The target is a protein-tyrosine-phosphatase from the Terrabacteria group.

Target sequence: MASTPSTHVSVLMVCMGNICRSPMAEAVFRHLVTDAGLEGRVTIDSAGTHSYHLGHTPHPETQAELARRGVEVGEQISRLVTVSDLDVYDFVVVMDDANLDGVREVAQQAGGEARIQARIVRLLDYAPEVVETEVPDPYYVGGYDVVYDLVDAGCRGLLTAVEAELAHA

Starting minibinder sequence: QEYSEEELAELRRLYAEILGDEEEGAAAFERFLRSPFPPAGPDEDWAAYLRRWLEQIRRYRERRRR

The two are predicted to dock like this:
């Protein structure tokens, strides 16, 4: 009983360039995890499916929206999602269907989804109260307030799922 | 990535139409022009891509309006 090791959950947020949606989702989720007192039991990071922005910090408008909401962005640099990520993370959380396709392509390089640890999921599948199934790409069109609202809704539902994973059992 | 003059004119109209304001639309279009990166890959219909997201944002905002 008492000898059972504590569970730990790891979450990777993924979008196309890793400068707008996934860093926002990482920051929002980290904020929620910290508020829930779980920061020592949850590992959170983000990555992208495309190399366009490698080495860049989050988009200034991403940072501005997070600041407006009182959420810290932290230190984050754009990077690609890797085969190793799919063996390390429990949840790989995508923002749209193109991201899903991109992560599944990486999974195929690892021998298919049946051979990886990660559950590849869409963020908004955790927000059944919204009609949207994808988080809009704000890079060319803006709407960072809308992106934040959707990300927050998805992250709150994801936190519930993570809490269930972390329960004693 | 390079855009034709016709594609740029269409995008400018999309911004103005969907945002419902000529000045706001022009500002958004100018922000797009300053972007150092193309929309998703060169094989994609970028106008359809941008229209999809602009329309989703507009619809979300309309649902929240009271």
């Amino acid at each position: 009983m008492a000898s059972t090791p504590s569970t730990h959950v790891s979450v990777l947020m993924v979008c196309m360039g890793n400068i707008c949606r996934s860093p926002m989702a990482e920051a929002v989720f980290r904020h929620l995890v910290t508020d829930a007192g779980l920061e020592g039991r949850v590992t959170i990071d983000s990555a992208g499916t495309h190399s366009y922005h490698l080495g860049h910090t989050p988009h200034p408008e991403t940072q501005a929206e997070l600041a407006r909401r009182g959420v810290e962005v932290g230190e984050q640099i754009s990077r690609l999602v890797t085969v190793s990520d799919l063996d390390v993370y429990d949840f790989v959380v995508v923002m749209d269907d193109a991201n899903l396709d991109g992560v599944r392509e990486v999974a195929q390089q690892a021998g298919g989804e049946a051979r990886i640890q990660a559950r590849i999921v869409r963020l908004l599948d955790y927000a059944p109260e919204v009609v949207e199934t994808e988080v809009p790409d704000p890079y060319y069109v803006g709407g960072y307030d809308v992106v934040y609202d959707l990300v927050d809704a998805g992250c709150r539902g994801l936190l519930t799922a993570v809490e269930a994973e972390l329960a004693h059992a | 990535q390079e855009y034709s003059e016709e594609e740029l004119a269409e995008l400018r109209r999309l911004y103005a139409e969907i945002l419902g304001d000529e000045e706001e639309g022009a500002a958004a279009f100018e922000r797009f022009l300053r972007s150092p990166f193309p929309p998703a890959g060169p094989d994609e219909d970028w106008a359809a891509y941008l229209r999809r997201w602009l329309e989703q944002i507009r619809r979300y905002r309309e649902r929240r309006r009271r």

All structures here are computed rather than measured, so read every effect on binding as a prediction.

## Variant 1: position 22

Is the Glu22 to Pro variant a weaker or stronger partner for the target?

Result: Apparently neither, in the prediction. Neither residue keeps contact with the target from this spot in the binder's second helix. The binder's loop loses backbone hydrogen bonds to target Tyr140 without evident cost. The starting design remains the current lead.

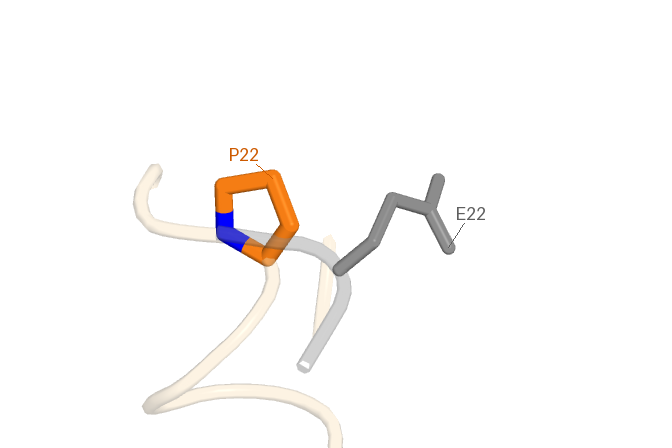
Glu22 to Pro, with the old side chain gray and the new one orange; target residues, blue in close-ups, are too distant to be drawn. Each close-up shows one of several predicted models, with close polar atoms joined by dashes; the text goes by what most predictions agree on, which may be fewer bonds.

## Variant 2: positions 37, 40 and 52

Is there any binding benefit from Phe37 to Tyr, Ala40 to Val and Arg52 to Tyr?

Result: No predicted benefit, no harm. In the binder's loop, Phe37 rests against target Tyr52, His53 and Tyr139, whereas tyrosine only grazes His53. Val40, like alanine, brushes target Met16. In the third helix, a salt bridge from position 52 to target Glu134 becomes a hydrogen bond. The edits are not kept.

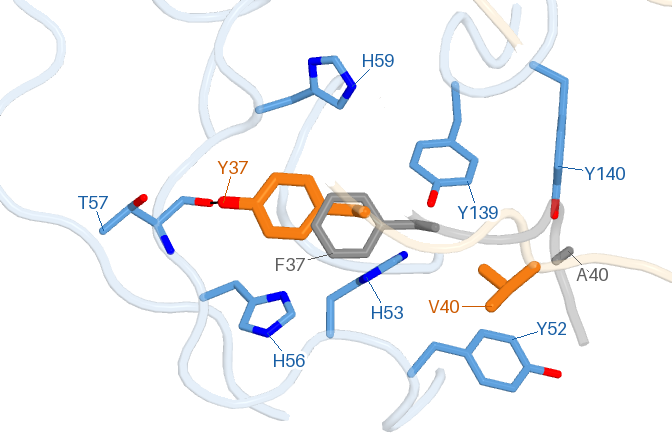
Phe37 to Tyr and Ala40 to Val near target Tyr52, His53, Tyr139 and Tyr140, with the old binder laid onto the new pose.

## Variant 3: position 37

Does Phe37 to Pro help or hurt?

Result: Neither, as modelled. Proline gives up the ring's contacts with target Tyr52 and His53, but binder Pro39 now meets Tyr52 and binder Pro38 lies against target Tyr140. These neighbors may compensate. The current lead stands.

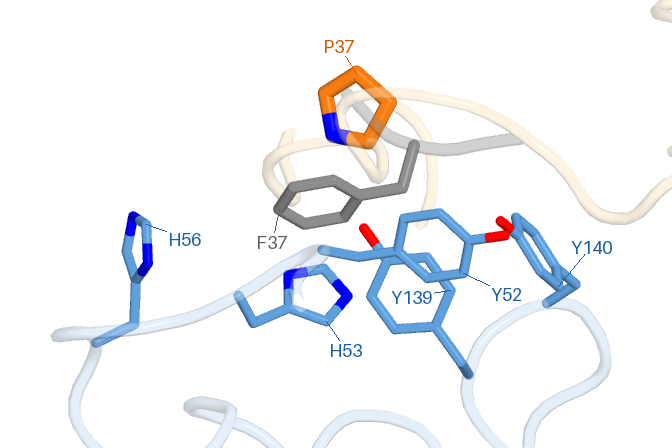
Phe37 to Pro beside target Tyr52, His53, Tyr139 and Tyr140.

## Variant 4: position 28

Is binding to the target worse or better with Ala28 to Gln?

Result: Neither; predicted binding is essentially unchanged. Alanine in the second helix makes no lasting contact, while the longer glutamine reaches target Val141 and hydrogen-bonds to its backbone. Losses elsewhere, including binder Arg52's salt bridge to target Glu134, may offset this. The edit is set aside.

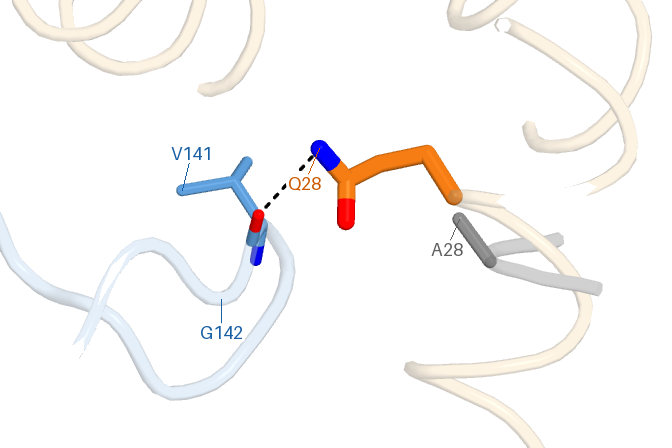
Ala28 to Gln beside target Val141 and Gly142.

## Variant 5: positions 42, 53 and 56

Do Pro42 to Arg, Trp53 to Asn and Gln56 to Ile hurt or help binding to the target?

Result: They are predicted to help. Arg42 gives the binder's loop a new salt bridge to target Glu105. In the third helix, Trp53 spreads over target Asp96, Glu134, Pro136 and Asp137; the smaller asparagine nestles against Pro136 and Val141 and hydrogen-bonds to the Asp137 backbone. Ile56 keeps glutamine's contact with Pro136 but loses its hydrogen bond to the Glu134 backbone. No edit can be credited separately here. The variant becomes the current lead.

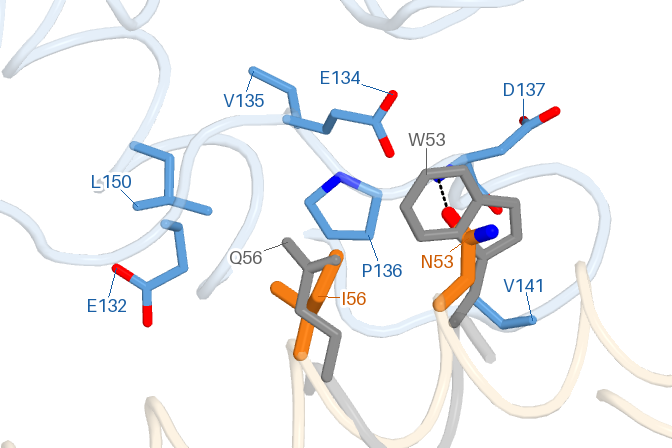
Trp53 to Asn and Gln56 to Ile near target Glu132, Glu134, Pro136, Asp137 and Val141.

## Variant 6: positions 61, 63 and 64

Will Arg61 to Glu, Arg63 to Lys and Arg64 to Lys let the binder engage the target more strongly?

Result: No, less strongly in the prediction. This end of the third helix faces acidic residues. Glu61 replaces a salt bridge to target Asp145 with a like charge beside it, and Lys63 loses the bridge to target Glu132. Lys64 still pairs with Asp145, but leaves target Asp149 and approaches the positive target Arg69. Poorer charge matching is the likely cause, and the edits are dropped.

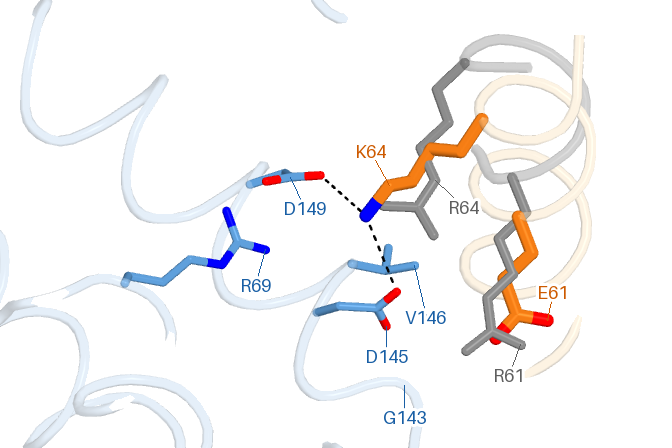
Arg61 to Glu and Arg64 to Lys near target Arg69, Asp145, Val146 and Asp149.

## Variant 7: positions 53, 54 and 61

Is the variant with Asn53 to Ser, Leu54 to Asp and Arg61 to Tyr a weaker or stronger partner?

Result: Much weaker, it appears from the models. Ser53 keeps the backbone hydrogen bond to target Asp137 but no longer reaches target Val141. Asp54 puts a charge where leucine covered that valine, and binder Tyr15 loses hold of it too. Tyr61 offers target Asp145 a hydrogen bond instead of a salt bridge. Uncovering the hydrophobic valine plausibly contributes to the decline. The current lead stays.

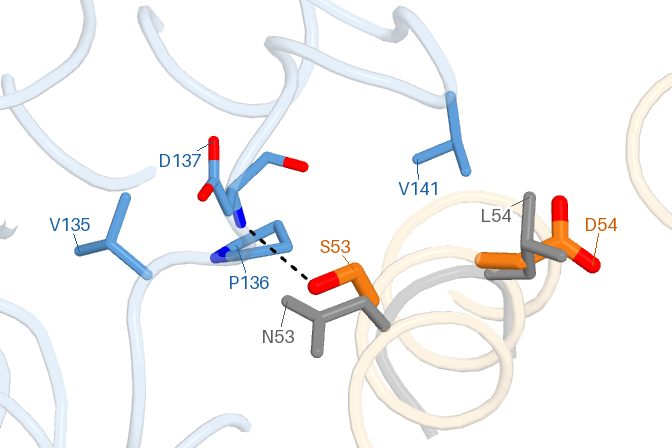
Asn53 to Ser and Leu54 to Asp near target Pro136, Asp137 and Val141.

## Variant 8: positions 42 and 49

Does any binding benefit come from Arg42 to His and Tyr49 to Phe?

Result: No benefit and no harm are predicted. His42 loses the salt bridge to target Glu105 and only skims target Ala98. Lacking a hydroxyl, Phe49 in the third helix cannot hydrogen-bond to target Asp137 and leans on target Tyr140 instead. Neither polar link seems essential, but the edits are not kept.

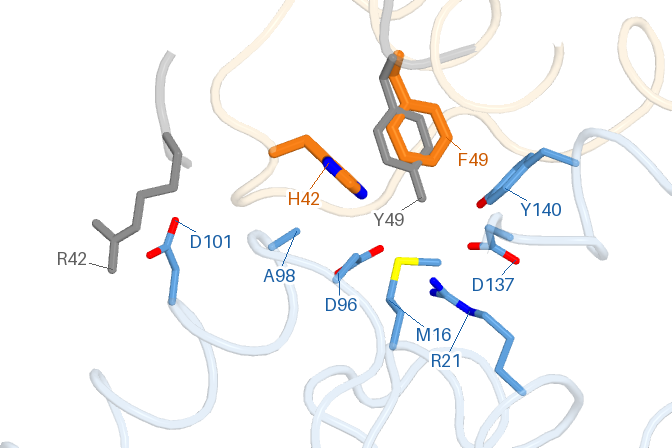
Tyr49 to Phe and Arg42 to His near target Asp96, Ala98, Asp137 and Tyr140.

## Variant 9: positions 42, 53 and 60

Do Arg42 to Tyr, Asn53 to Trp and Tyr60 to Trp help or hurt?

Result: Neither, by prediction. Tyr42 trades the salt bridge for contact with target Met16 and Ala98. Trp53 covers target Pro136, Asp137 and Val141 without asparagine's hydrogen bond. Trp60 preserves tyrosine's contacts with target Val146, Asp149 and Leu150, including the Asp149 hydrogen bond, and extends to Val130. Gains and losses may cancel, and the current lead is unchanged.

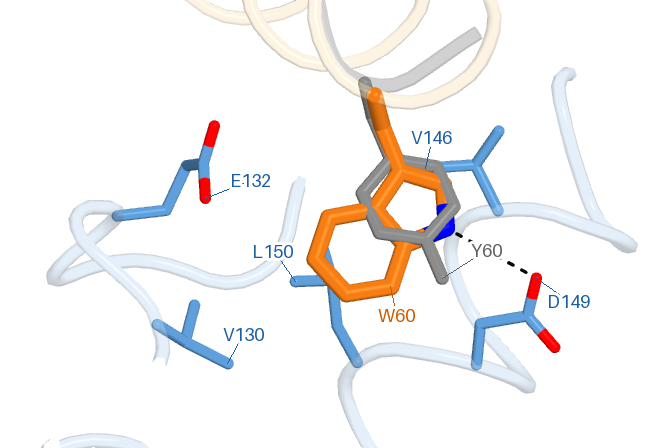
Tyr60 to Trp near target Val130, Val146, Asp149 and Leu150.

## Variant 10: positions 31, 36 and 61

Is binding worse or better with Arg31 to Asn, Pro36 to Met and Arg61 to His?

Result: Worse, as computed. Asn31 in the second helix loses arginine's salt bridge to target Glu61. Met36 gives up proline's contact with target Tyr52 and its backbone hydrogen bond to target Tyr140. His61 still touches target Val146, but only hydrogen-bonds to Asp145. Replacing binder Arg61 again accompanies a decline, though always alongside other edits. The variant is discarded.

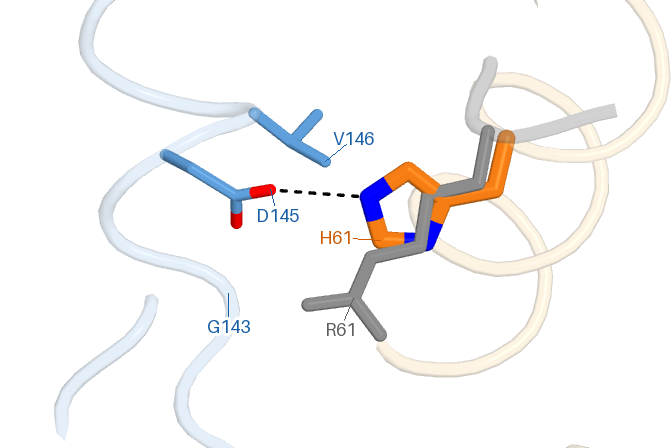
Arg61 to His beside target Gly143, Asp145 and Val146.

## Variant 11: positions 52 and 64

Would you say Arg52 to Phe and Arg64 to Pro hurt or help the binder's binding?

Result: Neither, in the models. Phe52 lies against target Glu134 instead of pairing with its charge, and Pro64 abandons the salt bridges to target Asp145 and Asp149. These bridges look dispensable, although renewed contact between binder Phe37 and target Tyr52 and His53 may mask a cost. The current lead holds.

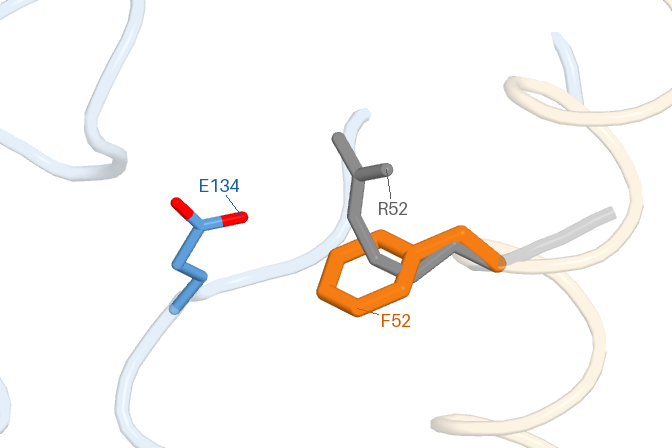
Arg52 to Phe beside target Glu134.

## Variant 12: positions 28 and 40

Will Ala28 to Gln and Ala40 to Gly let the binder engage the target more strongly?

Result: Yes, more strongly, by prediction. Where alanine only brushes the target, Gln28 rests on target Val141 and hydrogen-bonds to the backbone of Tyr139 and Tyr140. Gly40 lightly touches target Met16 and Ala98, and binder Phe37 regains target Tyr52 and His53. Binder Arg31 loses its salt bridge. Gln28 alone was neutral in the starting design, so the gain may depend on the glycine or on the edits adopted since. This becomes the current lead.

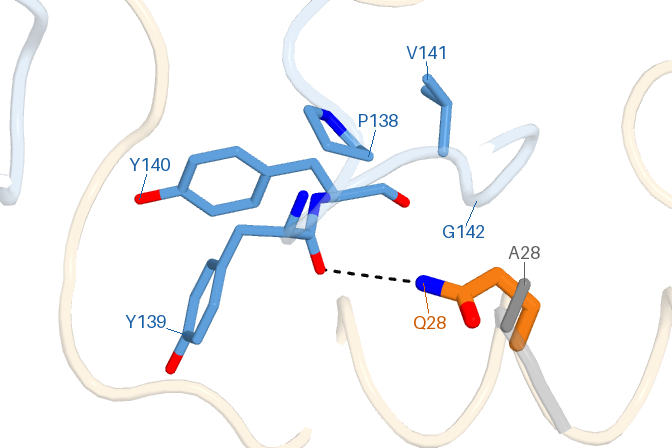
Ala28 to Gln beside target Tyr139, Tyr140, Val141 and Gly142.

## Variant 13: positions 37 and 63

Is the variant with Phe37 to Gln and Arg63 to Leu a weaker or stronger partner?

Result: Weaker, the prediction suggests. Gln37 loses the ring's snug contact with target Tyr52 and His53, and Leu63 cannot form arginine's salt bridge to target Glu132. Binder Tyr15 also slips off target Tyr140 and Val141. Position 37 tolerated tyrosine and proline earlier, so the lost bridge may matter, but the pair cannot be separated. Neither edit is kept.

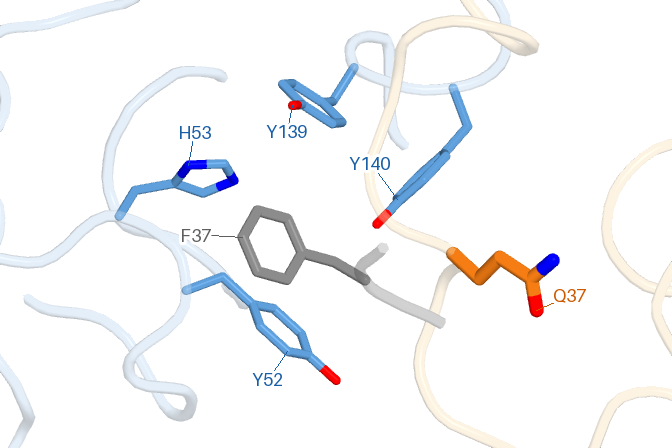
Phe37 to Gln near target Tyr52, His53, Tyr139 and Tyr140.

## Variant 14: position 46

Is there any binding benefit from Trp46 to Pro?

Result: Yes, a predicted benefit. Neither residue holds a contact with the target, so the effect is probably indirect. Proline often suits the start of a helix, and here it may settle the third helix and the preceding loop. Binder Gln28 gains contact with target Tyr140 and Gly142, and binder Ser35 with target Tyr139. The variant is now the current lead.

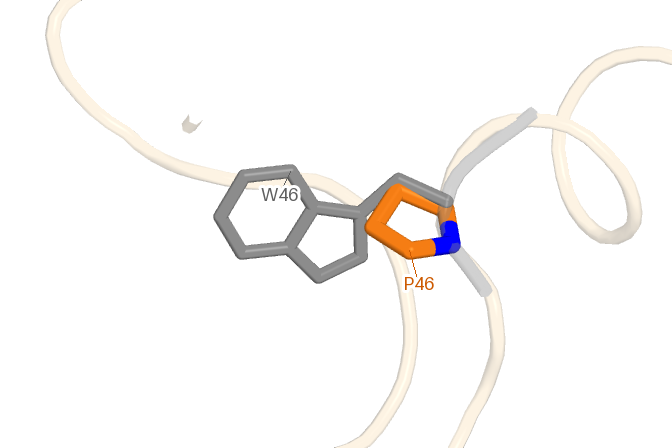
Trp46 to Pro, with no target residue close enough to be drawn.

## Variant 15: position 2

Does Glu2 to Arg help or hurt?

Result: Neither, as predicted. The charge reversal falls at the binder's N-terminal end, where neither side chain engages the target, and no other contacts change. The current lead stays.

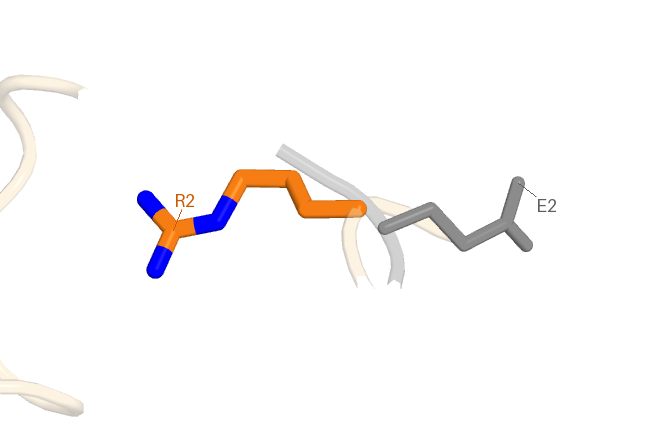
Glu2 to Arg, with no target residue near enough to show.

## Variant 16: positions 2, 24 and 32

Is binding worse or better with Glu2 to Arg, Glu24 to Ala and Phe32 to Met?

Result: Better, in the prediction. Positions 2 and 24 stay clear of the target. In the second helix, Phe32 hardly reaches target Tyr140, while the flexible methionine settles against it; binder Leu19 also picks up target Val141. Closer hydrophobic packing is a plausible explanation, though removing negative charge could also suit this acidic target. Only Arg2 has been tried alone, and it was neutral. All three edits enter the current lead.

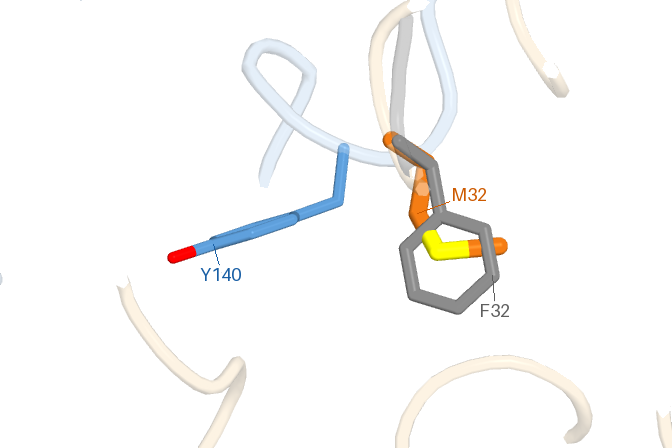
Phe32 to Met beside target Tyr140.

## Variant 17: positions 38, 53 and 57

Do Pro38 to Leu, Asn53 to Trp and Ile57 to Leu hurt or help the binder's hold on the target?

Result: They are predicted to hurt badly. Leu38 loses proline's backbone hydrogen bond to target Tyr140. Trp53 gives up the hydrogen bond to target Asp137, bonds to the Gly142 backbone instead and spreads toward Val146 and Val147. Leu57 retains target Val146 but loses isoleucine's contacts with Pro136 and Val141. The bulky ring may be crowding its neighbor, though any of the edits could contribute. None is carried forward.

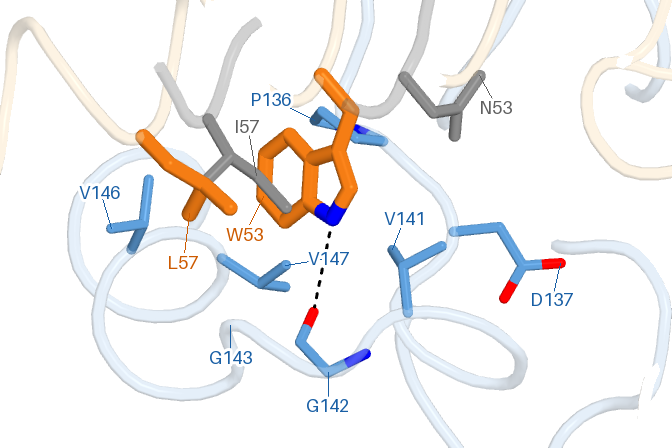
Asn53 to Trp and Ile57 to Leu near target Pro136, Asp137, Val141, Gly142 and Val146.

## Variant 18: position 50

Will Leu50 to Pro let the binder engage the target more strongly?

Result: No, far less strongly, as modelled. Leucine lies against target Tyr140, while proline merely grazes Val141. Binder Tyr15 and Met32 also lose their packing against Tyr140, and binder Leu19 leaves Val141. Proline lacks the backbone NH that a helix needs beyond its first turn, so it probably distorts the third helix as well as removing a hydrophobic contact. The current lead is retained.

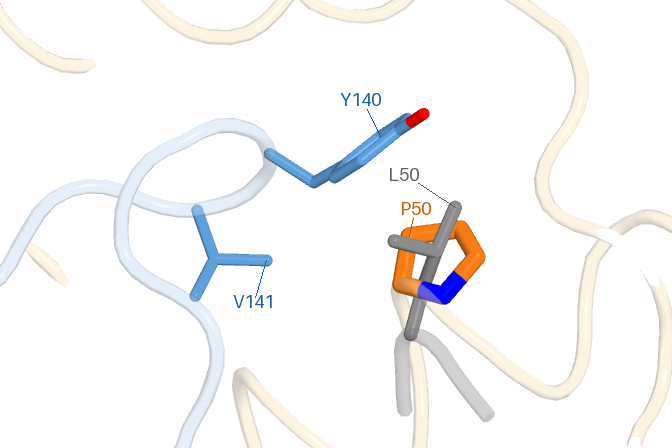
Leu50 to Pro beside target Tyr140 and Val141.

## Variant 19: position 53

Is the Asn53 to Trp variant a weaker or stronger partner for the target?

Result: Weaker, it appears from the prediction. Tryptophan keeps target Pro136 and Val141 and adds Glu132 and Glu134, but forfeits the hydrogen bond to the Asp137 backbone. A compact polar fit seems to serve better here than broad coverage. The neutral outcome of variant 9 may reflect compensation by its other edits or its different background. Asn53 stays.

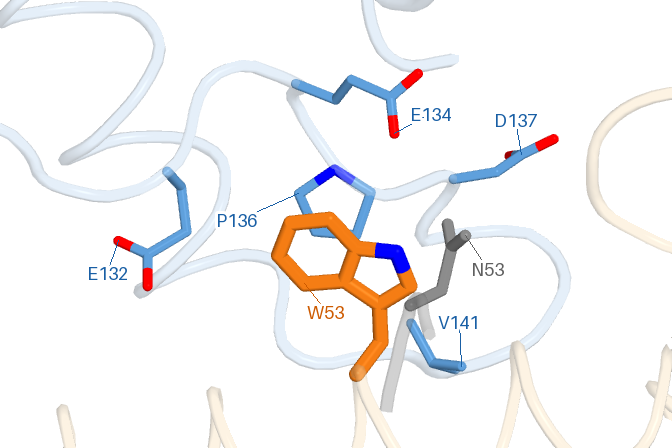
Asn53 to Trp near target Glu132, Glu134, Pro136, Asp137 and Val141.

## What this target wants

The best design overall is variant 16, which carries the edits of variants 5, 12 and 14 along with its own. Its predicted binding is far better than the starting design's, and its interface is modelled with confidence.

Final sequence: QRYSEEELAELRRLYAEILGDEEAGAAQFERMLRSPFPPGGRDEDPAAYLRRNLEIIRRYRERRRR

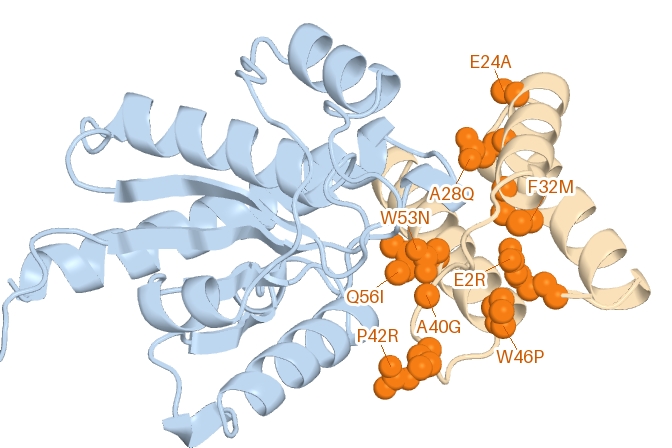
The final complex, with the target pale blue, the binder pale orange and side chains that differ from the start as orange spheres.

The predictions favor a largely hydrophobic cradle around target Tyr140 and Val141, formed by binder Tyr15, Leu19, Met32, Pro39, Leu50, Leu54 and Ile57. They also favor hydrogen bonds to the backbone of this stretch of the target, from binder Tyr15, Gln28 and especially the compact Asn53. Further along the third helix, Ile56 covers target Pro136, and a large aromatic residue at binder position 60 suits target Val146, Asp149 and Leu150.

At the acidic edge, the predictions favor arginine at binder positions 61 and 63, facing target Asp145 and Glu132, although neither position was tested alone. The salt bridges from binder positions 31, 42, 52 and 64 appear more expendable. Away from the interface, proline is favored at binder position 46.

The models argue against proline at binder position 50 and tryptophan at 53. With less certainty, since the edits came in groups, they also disfavor a charge against target Val141, an acid facing target Asp145, and disturbing binder Pro38 and Ile57 along with Asn53.